# Editing an antibody Fv against a helix-turn-helix protein

The target is a helix-turn-helix domain-containing protein from Actinomycetes.

Target sequence, whose residues carry no prefix: MSEAADRNPRVRLTSSSETGRAALATTDAAYYIGLAPATLKKWRVTGDGPPYVKIGTRIVYLVEDLHAWLLAHRIK

Starting Fv, with heavy (H:) and light (L:) chains each numbered sequentially: VH: QVQLQQSGPELVRPGVSVKISCKGSGYNFDESLMHWVKQSHAKSLEWIGVFLVFNSEPNYNQKFKGRATMTVDKSSSTAYMELARLTSEDSAIYYCARLNLESIIEVALSYWGQGTSVTVSS VL: DIVLTQSPASLAVSLGQRATISCRASESVDEGGDDQLNWFQQKPGQPPKLLISAASTLASGVPARFIGSGSGTDFSLNIHPVEEDDTAMYFCQQSLEYPYTFGGGTKLEIK

Here is the predicted structure of the unmutated complex.
């Protein structure tokens, strides 16, 4: 099992009507978590940050993963 | 059956404000981003901003910052955009638009309201 | 802001022929091979309708005769064969960075 499979859960590549999952491209995802897009881009290289899904060259962040990432980084 | 239903046409005098509503249905409103777009008489399209419904935090195009105010009422699944100090340059059709949140393949503005015509006349 | 320049501003194409609309960005809209460039169709009295996302991905319910291509700064929308229903305005739009920006539009007429 590759590291990519652990970070990028397999998502069925179908028409938009079949997935039902909320996803955001990098700029909207960065806005969602209150960061600059460049930070997300950097974190994809360093292995930090929220999980993302790569479909060919396409990179998207699931809204559920962004939300979970925010909760996991809440300062107690 | 995602639907975005906007408020009706507005005819207003210069210097006043207009507040446009956009009611969303058929999706999880609380997890969405709502975008607003202006289309002028020259048919040009300008992005006004985006509102993150989850955290009620807008991001405005600098051209509209200080005049546009985007808000949301989660209980009614309704987004609002208020534009202040109107001039004739603000006569346009205003759209709310939402990303496709039902596909990881088609991540773009797939759903648009019907548009709200605003006419600013003396 | 990323400026999108469309050409031509208008064109007339015979039924059944090919229409080609180009969109040039002032700076790359590529993110690691993922081009953040979309195409919209707008008919009179209607909101924009998504045709193509990510430069070449056909939107749900859109006929396969709409073909998006290009990368980086140079993109095109091809319509072949052109049908009467294709009379509309066409806009490119980038979502790489805020503010989102749109091309100036291309009017397509069937002659």
């Amino acid at each position: 099992m590759s590291e990519a499979a652990d970070r990028n859960p397999r998502v069925r590549l179908t028409s938009s009507s079949e997935t039902g999952r909320a996803a955001l491209a990098t700029t909207d995802a960065a806005y969602y978590i209150g960061l600059a897009p460049a930070t997300l881009k950097k974190w994809r290289v360093t292995g930090d940050g929220p999980p993302y899904v790569k479909i060919g060259t396409r990179i998207v962040y699931l809204v559920e993963d962004l939300h979970a990432w925010l909760l996991a980084h809440r300062i107690k | 059956q995602v639907q975005l239903q906007q408020s009706g046409p507005e005819l207003v005098r210069p210097g006043v404000s207009v507040k446009i509503s956009c009611k969303g249905s058929g999706y999880n409103f609380d997890e969405s981003l709502m975008h607003w777009v202006k289309q002028s008489h020259a048919k040009s399209l300008e992005w006004i901003g985006v509102f993150l419904v989850f955290n009620s935090e807008p991001n405005y195009n600098q051209k509209f910052k200080g005049r546009a105010t985007m808000t949301v009422d989660k209980s009614s699944s309704t987004a609002y955009m208020e534009l202040a100090r109107l001039t004739s340059e603000d006569s346009a059709i205003y759209y709310c638009a939402r990303l496709n949140l039902e596909s990881i393949i088609e991540v773009a503005l797939s759903y648009w309201g019907q548009g709200t015509s605003v006419t600013v006349s003396s | 802001d990323i400026v999108l320049t469309q050409s031509p501003a208008s064109l007339a194409v015979s039924l059944g022929q090919r229409a080609t609309i180009s969109c040039r960005a002032s700076e790359s809209v590529d993110e690691g091979g993922d081009d953040q460039l979309n195409w919209f169709q707008q008919k009179p009295g209607q909101p924009p309708k998504l045709l193509i996302s990510a430069a070449s991905t056909l939107a749900s319910g859109v006929p396969a005769r709409f073909i998006g291509s290009g990368s980086g700064t140079d993109f095109s929308l091809n319509i072949h064969p052109v049908e009467e229903d294709d009379t509309a305005m066409y806009f490119c739009q980038q979502s790489l960075e805020y503010p989102y920006t749109f091309g100036g539009g291309t009017k397509l007429e069937i002659k």

All structures and rankings here come from computed predictions of the interface, not from laboratory measurements.

## 1. H:L33Q

What happens when H:L33Q puts a polar amide in CDR-H1? The variant ranks far lower than the starting design, which remains the parent, the design on which new edits are made.

H:L33 rests against L24, D28 and Y31 of the target. With glutamine, no reliable complex is predicted. Glutamine is about as large as leucine, so the likely trouble is burying polar atoms where a nonpolar surface fits.

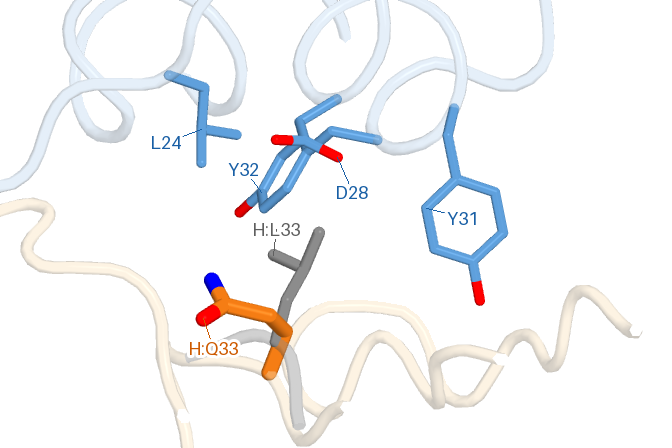
H:L33Q is laid onto the parent's pose beside L24, D28, Y31 and Y32, with the old side chain gray, the new one orange and target residues blue. In every panel, a dashed line is a polar contact in that particular model; a bond that most other predictions lack is treated as absent in the text.

## 2. L:E31Y and L:S60L

How does L:E31Y in CDR-L1 fare alongside L:S60L in CDR-L2? The pair ranks lower, and the parent stays.

L:E31 hydrogen-bonds to T26, lies against K41 and forms a salt bridge with R44, while L:S60 has no consistent partner. The variant's placement is uncertain. Losing an acid beside a basic patch is a plausible cost, though the two edits cannot be separated.

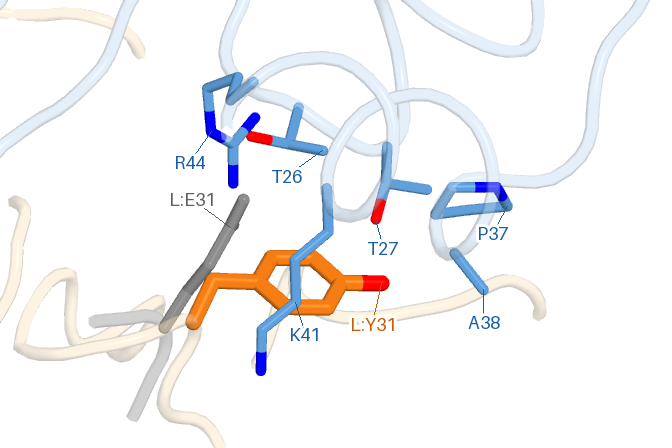
L:E31Y is shown with T26, K41 and R44 among the nearby target residues.

## 3. H:E102P and L:E31D

Does it matter if H:E102P puts proline in CDR-H3 while L:E31D shortens the CDR-L1 acid? The ranking is about level, so neither edit is kept.

H:E102 only grazes S16 and R21, and proline likewise brushes T19, G20 and R21. L:D31 keeps the hydrogen bond to T26 but meets R44 through a backbone hydrogen bond instead of a salt bridge. Elsewhere, H:V107 gains packing against A25 and V60, while CDR-L1 loses hydrogen bonds to T57 and I59. These shifts may roughly cancel.

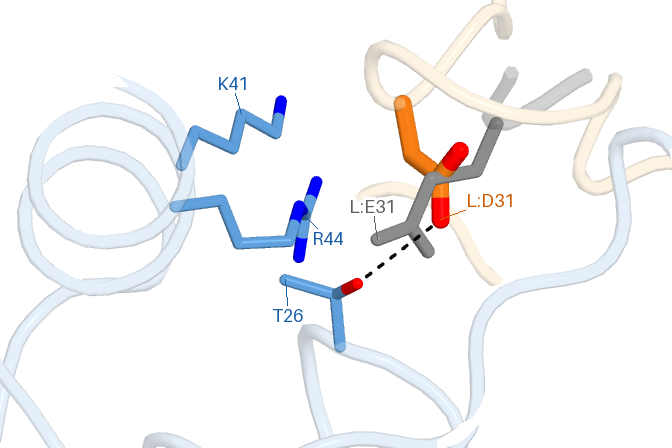
L:E31D appears beside T26, K41 and R44.

## 4. H:S103V, H:I104L and L:Y98R

What comes of combining H:S103V and H:I104L in CDR-H3 with L:Y98R in CDR-L3? This variant ranks much lower and is set aside.

In the parent, H:S103 skims S15 and A23, and H:I104 fits against A23 and I55. L:Y98 lays its ring against T27 and Y31 and hydrogen-bonds to D28. The variant has no dependable pose. Arginine could in principle pair with D28 but may replace the ring poorly, and the CDR-H3 edits may also contribute.

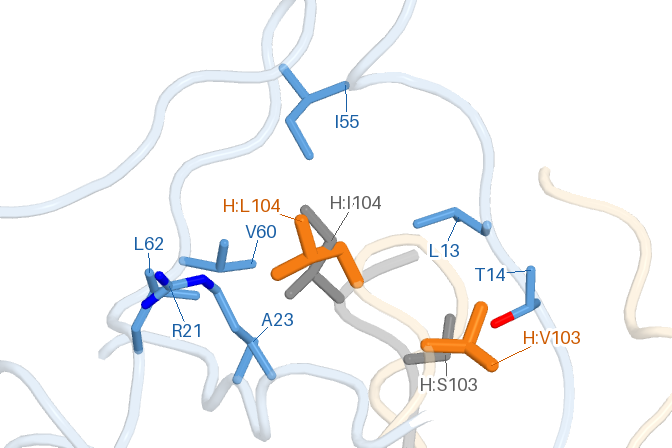
H:S103V and H:I104L are drawn with target residues including A23, I55 and V60.

## 5. H:N55R

Where does H:N55R, a longer and positively charged side chain in CDR-H2, leave the design? It ranks higher and becomes the parent.

H:N55 has no lasting contact, whereas arginine just reaches Y32, I33 and G34. Around it, H:E31 gains packing with H67, H:F54 with L70, and H:L33 with Y32 in place of D28. H:V50 and H:L52 lose backbone hydrogen bonds to Y31. Since the arginine's own touch is light, the benefit may come partly from this resettling of its neighbors.

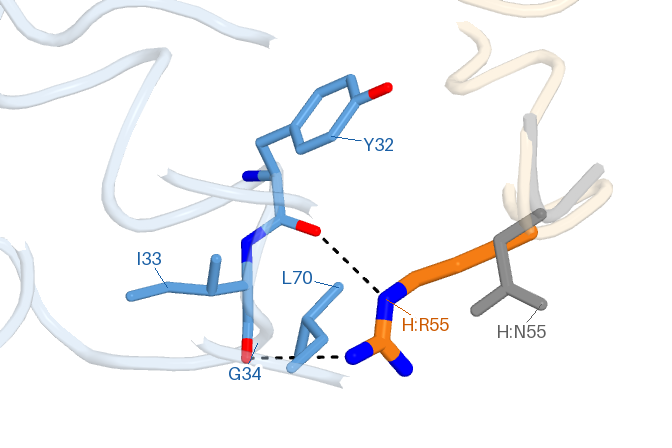
H:N55R is shown near Y32, I33, G34 and L70.

## 6. H:N59H, L:Q36D and L:Y98W

How does the design respond to H:N59H in CDR-H2, L:Q36D in CDR-L1 and L:Y98W in CDR-L3? It ranks far lower, and all three are dropped.

H:N59 touches Y31 and shares a backbone hydrogen bond with it, L:Q36 hardly reaches A25, and L:Y98 engages T27, D28 and Y31. No trustworthy pose emerges for the variant. Bulkier side chains might crowd Y31, but no single edit can be blamed.

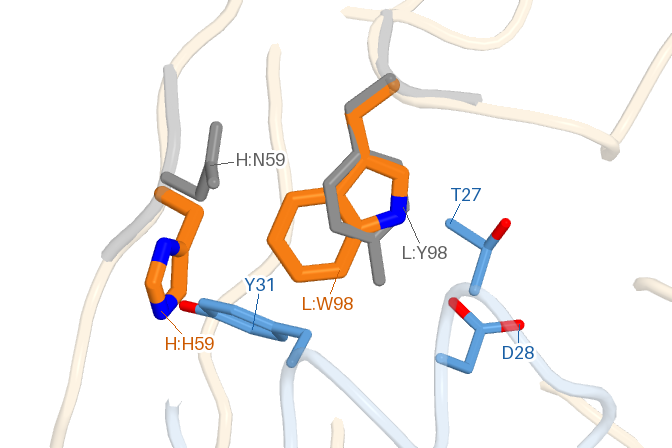
L:Y98W and H:N59H are overlaid on the parent's pose with T27, D28 and Y31.

## 7. L:Y98S

What does L:Y98S do by itself? The result is a far lower rank, leaving the parent unchanged.

Tyrosine's packing against T27 and Y31 and its hydrogen bond to D28 give way to a complex that cannot be placed reliably. Serine still has a hydroxyl, so the ring probably matters both as a packing surface and as the spacer that carries the hydroxyl to D28.

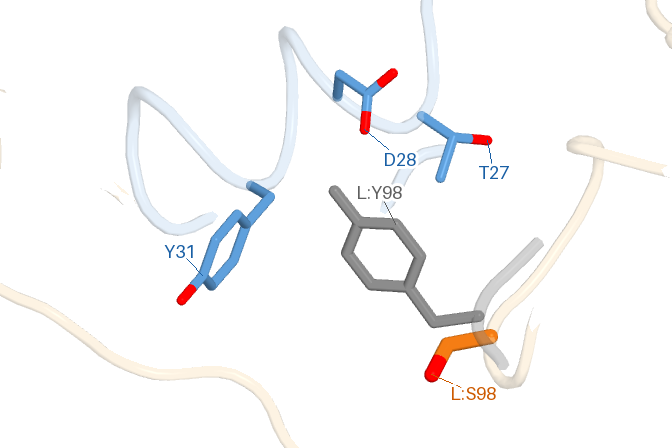
L:Y98S is superimposed on the parent's pose beside T27, D28 and Y31.

## 8. H:E57K and L:L96E

What if H:E57K reverses a charge in CDR-H2 and L:L96E adds one in CDR-L3? Together they rank far higher, and both pass into the new parent.

H:K57 keeps the glutamate's packing and backbone hydrogen bond with Y31. L:E96 keeps the leucine's backbone hydrogen bond to T27 and adds a salt bridge to K41. H:V50 regains its bond to Y31, while CDR-H3 loses contacts with E18, G20 and A22. The new charge pair is a likely source of the gain, although this variant alone cannot divide the credit.

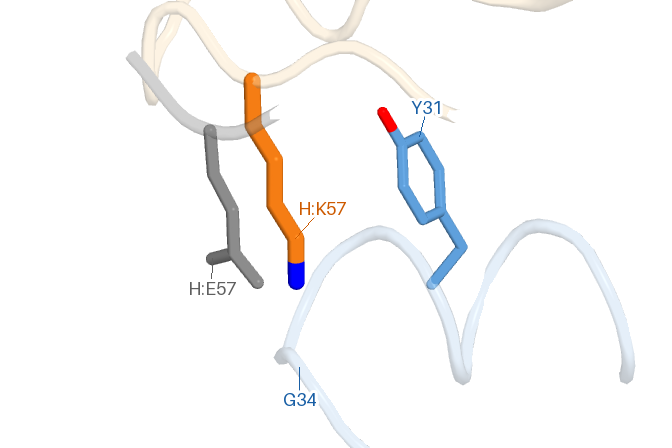
H:E57K is drawn next to Y31 and G34.

## 9. H:S103N and L:Y98S

How do H:S103N and L:Y98S fare on this parent? They rank far lower and are discarded.

H:S103 now lies against S17, and L:Y98 still meets T27, D28 and Y31. The variant's pose is too uncertain to give new contacts. Variant 7 suggests that L:Y98S is enough to explain the fall, so little can be learned about the asparagine.

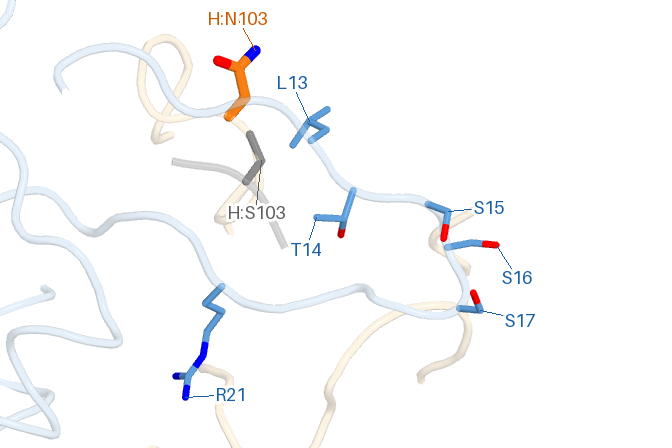
H:S103N appears with the target stretch from L13 to S17, and R21.

## 10. H:L101M, L:E31D and L:G32D

What follows from H:L101M in CDR-H3 together with L:E31D and L:G32D in CDR-L1? The variant ranks higher, and all three edits are carried forward.

H:L101 packs against A22 alone. The flexible methionine also reaches L24, and its backbone hydrogen-bonds to that of A23. L:D31 retains the K41 contact and R44 salt bridge and picks up a hydrogen bond to T26. Where L:G32 only brushes T57, L:D32 forms its own salt bridge to R44, and nearby L:D34 gains one to R58.

Both fuller packing and better charge matching may help. L:E31D brings no gain in variant 3, which hints that the other edits or the changed background matter.

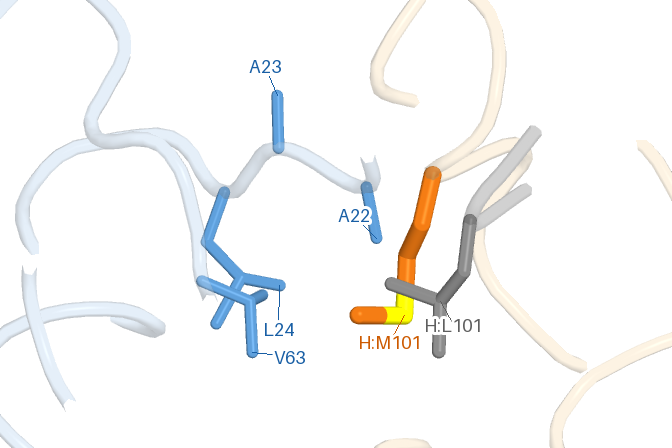
H:L101M is shown with A22, A23, L24 and V63.

## 11. H:I105D

Does swapping a hydrophobic CDR-H3 residue for an acid, H:I105D, move the ranking? It stays about the same, and the parent keeps isoleucine.

Aspartate gives up packing against T14 but preserves the backbone hydrogen bond with R58, without forming a salt bridge to it. The side chain here seems to contribute little.

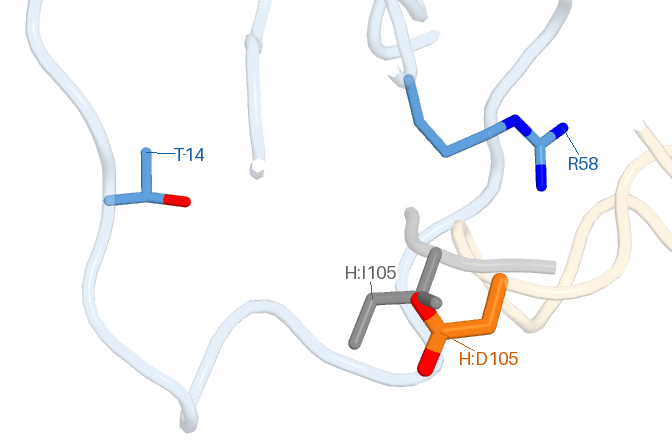
H:I105D is drawn beside T14 and R58.

## 12. H:F54L and L:Y98A

What is the effect of replacing two aromatic rings through H:F54L and L:Y98A? The design ranks far lower, so the parent stands.

H:F54 normally lies against Y32, H67 and L70, but leucine finds no stable contact. The Fv adopts a different pose, with L:A98 touching V45 instead of T27, D28 and Y31. Losing the tyrosine could account for this, leaving the cost of H:F54L unresolved.

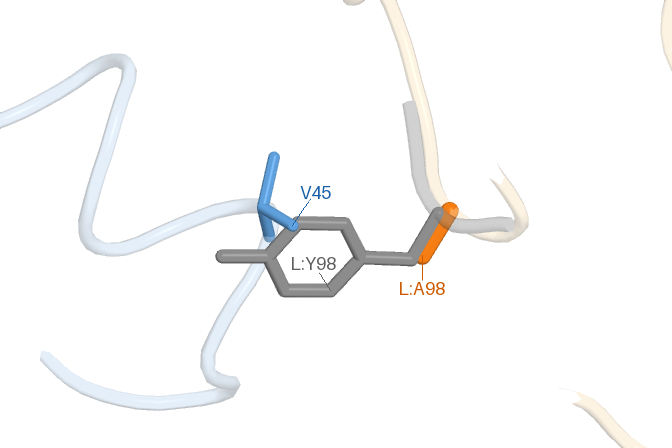
L:Y98A is shown near V45, with the parent laid onto the variant's pose.

## 13. L:A54S and L:Y98A

And if L:Y98A is paired with L:A54S in CDR-L2? This too ranks far lower and is not kept.

L:A54 rests against R58, whereas serine has no steady partner. The pose changes, again putting L:A98 against V45. Because H:F54 is intact here, the shared loss of tyrosine is the simplest explanation for both shifts.

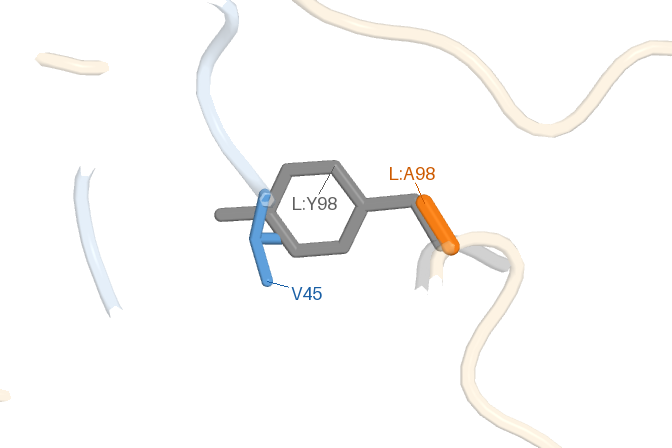
The parent is overlaid on this variant's pose to show L:Y98A and V45.

## 14. H:K57E

What happens when H:K57E restores the original glutamate? The rank is essentially unchanged, and lysine stays in the parent.

Either residue packs against Y31 and shares a backbone hydrogen bond with it, so the sign of the charge appears unimportant. By inference, L:L96E supplies most of the gain in variant 8.

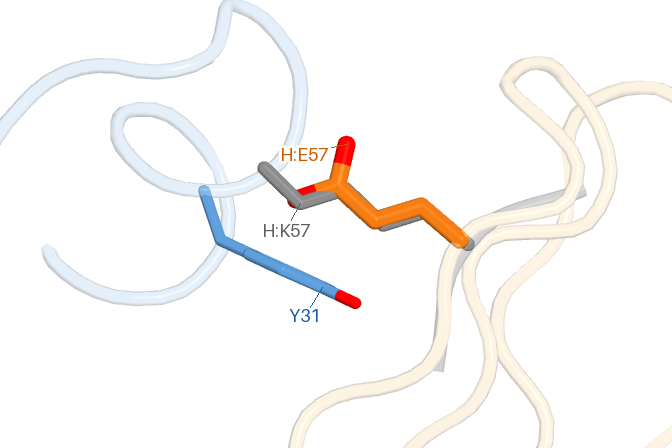
H:K57E appears beside Y31.

## 15. H:L33F

How does a larger, aromatic side chain from H:L33F sit in CDR-H1? It ranks about even with the parent, which retains leucine.

Leucine contacts L24 and Y31, while phenylalanine contacts L24, D28 and Y32, and H:F54 loses touch with L70. Set beside the glutamine of variant 1, this suggests that nonpolar character matters more here than exact shape.

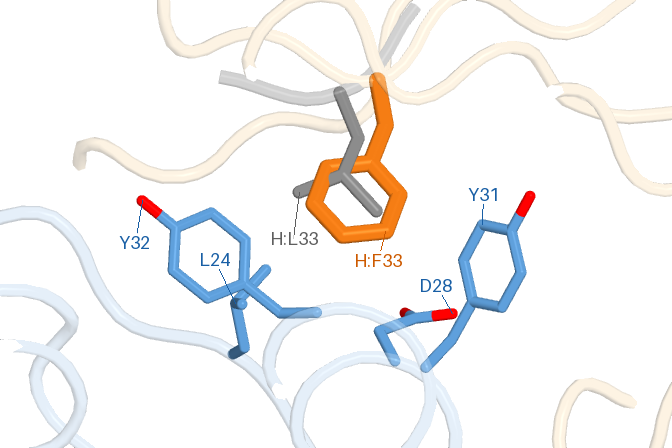
H:L33F is drawn with L24, D28, Y31 and Y32.

## What the predictions favor

The best design is variant 10, which ranks far higher than the start and has a confidently predicted interface. It carries H:N55R, H:E57K, H:L101M, L:E31D, L:G32D and L:L96E.

Its sequence: VH: QVQLQQSGPELVRPGVSVKISCKGSGYNFDESLMHWVKQSHAKSLEWIGVFLVFRSKPNYNQKFKGRATMTVDKSSSTAYMELARLTSEDSAIYYCARLNMESIIEVALSYWGQGTSVTVSS VL: DIVLTQSPASLAVSLGQRATISCRASESVDDDGDDQLNWFQQKPGQPPKLLISAASTLASGVPARFIGSGSGTDFSLNIHPVEEDDTAMYFCQQSEEYPYTFGGGTKLEIK

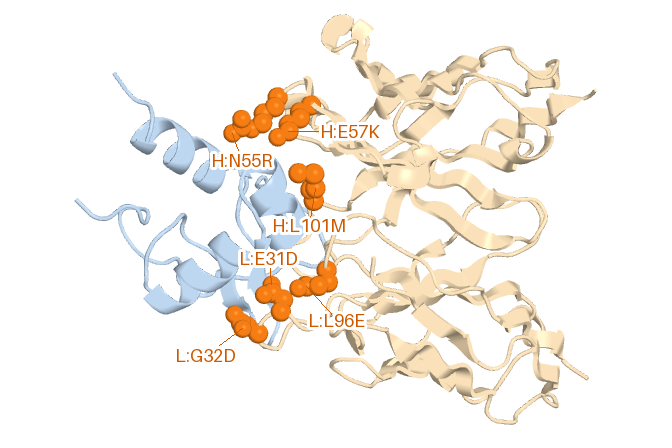
The final complex shows the target in pale blue and the binder in pale orange, with side chains that differ from the start as orange spheres.

The predictions favor a binder centered on the target helix bearing T27, D28, Y31 and Y32. L:Y98 supplies a ring for packing and, like L:Y100, a hydrogen bond to D28. Every variant that replaces it ranks far lower, although only serine is tested alone. H:33 suits a hydrophobic residue such as leucine or phenylalanine.

Around this center, H:V50, H:L52 and H:N59 meet Y31, and H:F54 reaches Y32, H67 and L70. Arginine is preferred to asparagine at H:55, and in the final model it hydrogen-bonds to the backbone of Y32 and I33. H:M101, H:I104 and H:V107 offer nonpolar surfaces to A22, A23, L24, I55 and V60.

The target's basic residues appear to favor light-chain acids, with L:E96 facing K41, L:D31 and L:D32 facing R44, and L:D34 facing R58. H:57 and H:105 tolerate the changes tried, keeping their backbone hydrogen bonds. The edits to avoid, on these predictions, are replacing L:Y98, putting a polar residue like glutamine at H:33 and, less certainly, removing the acid at L:31.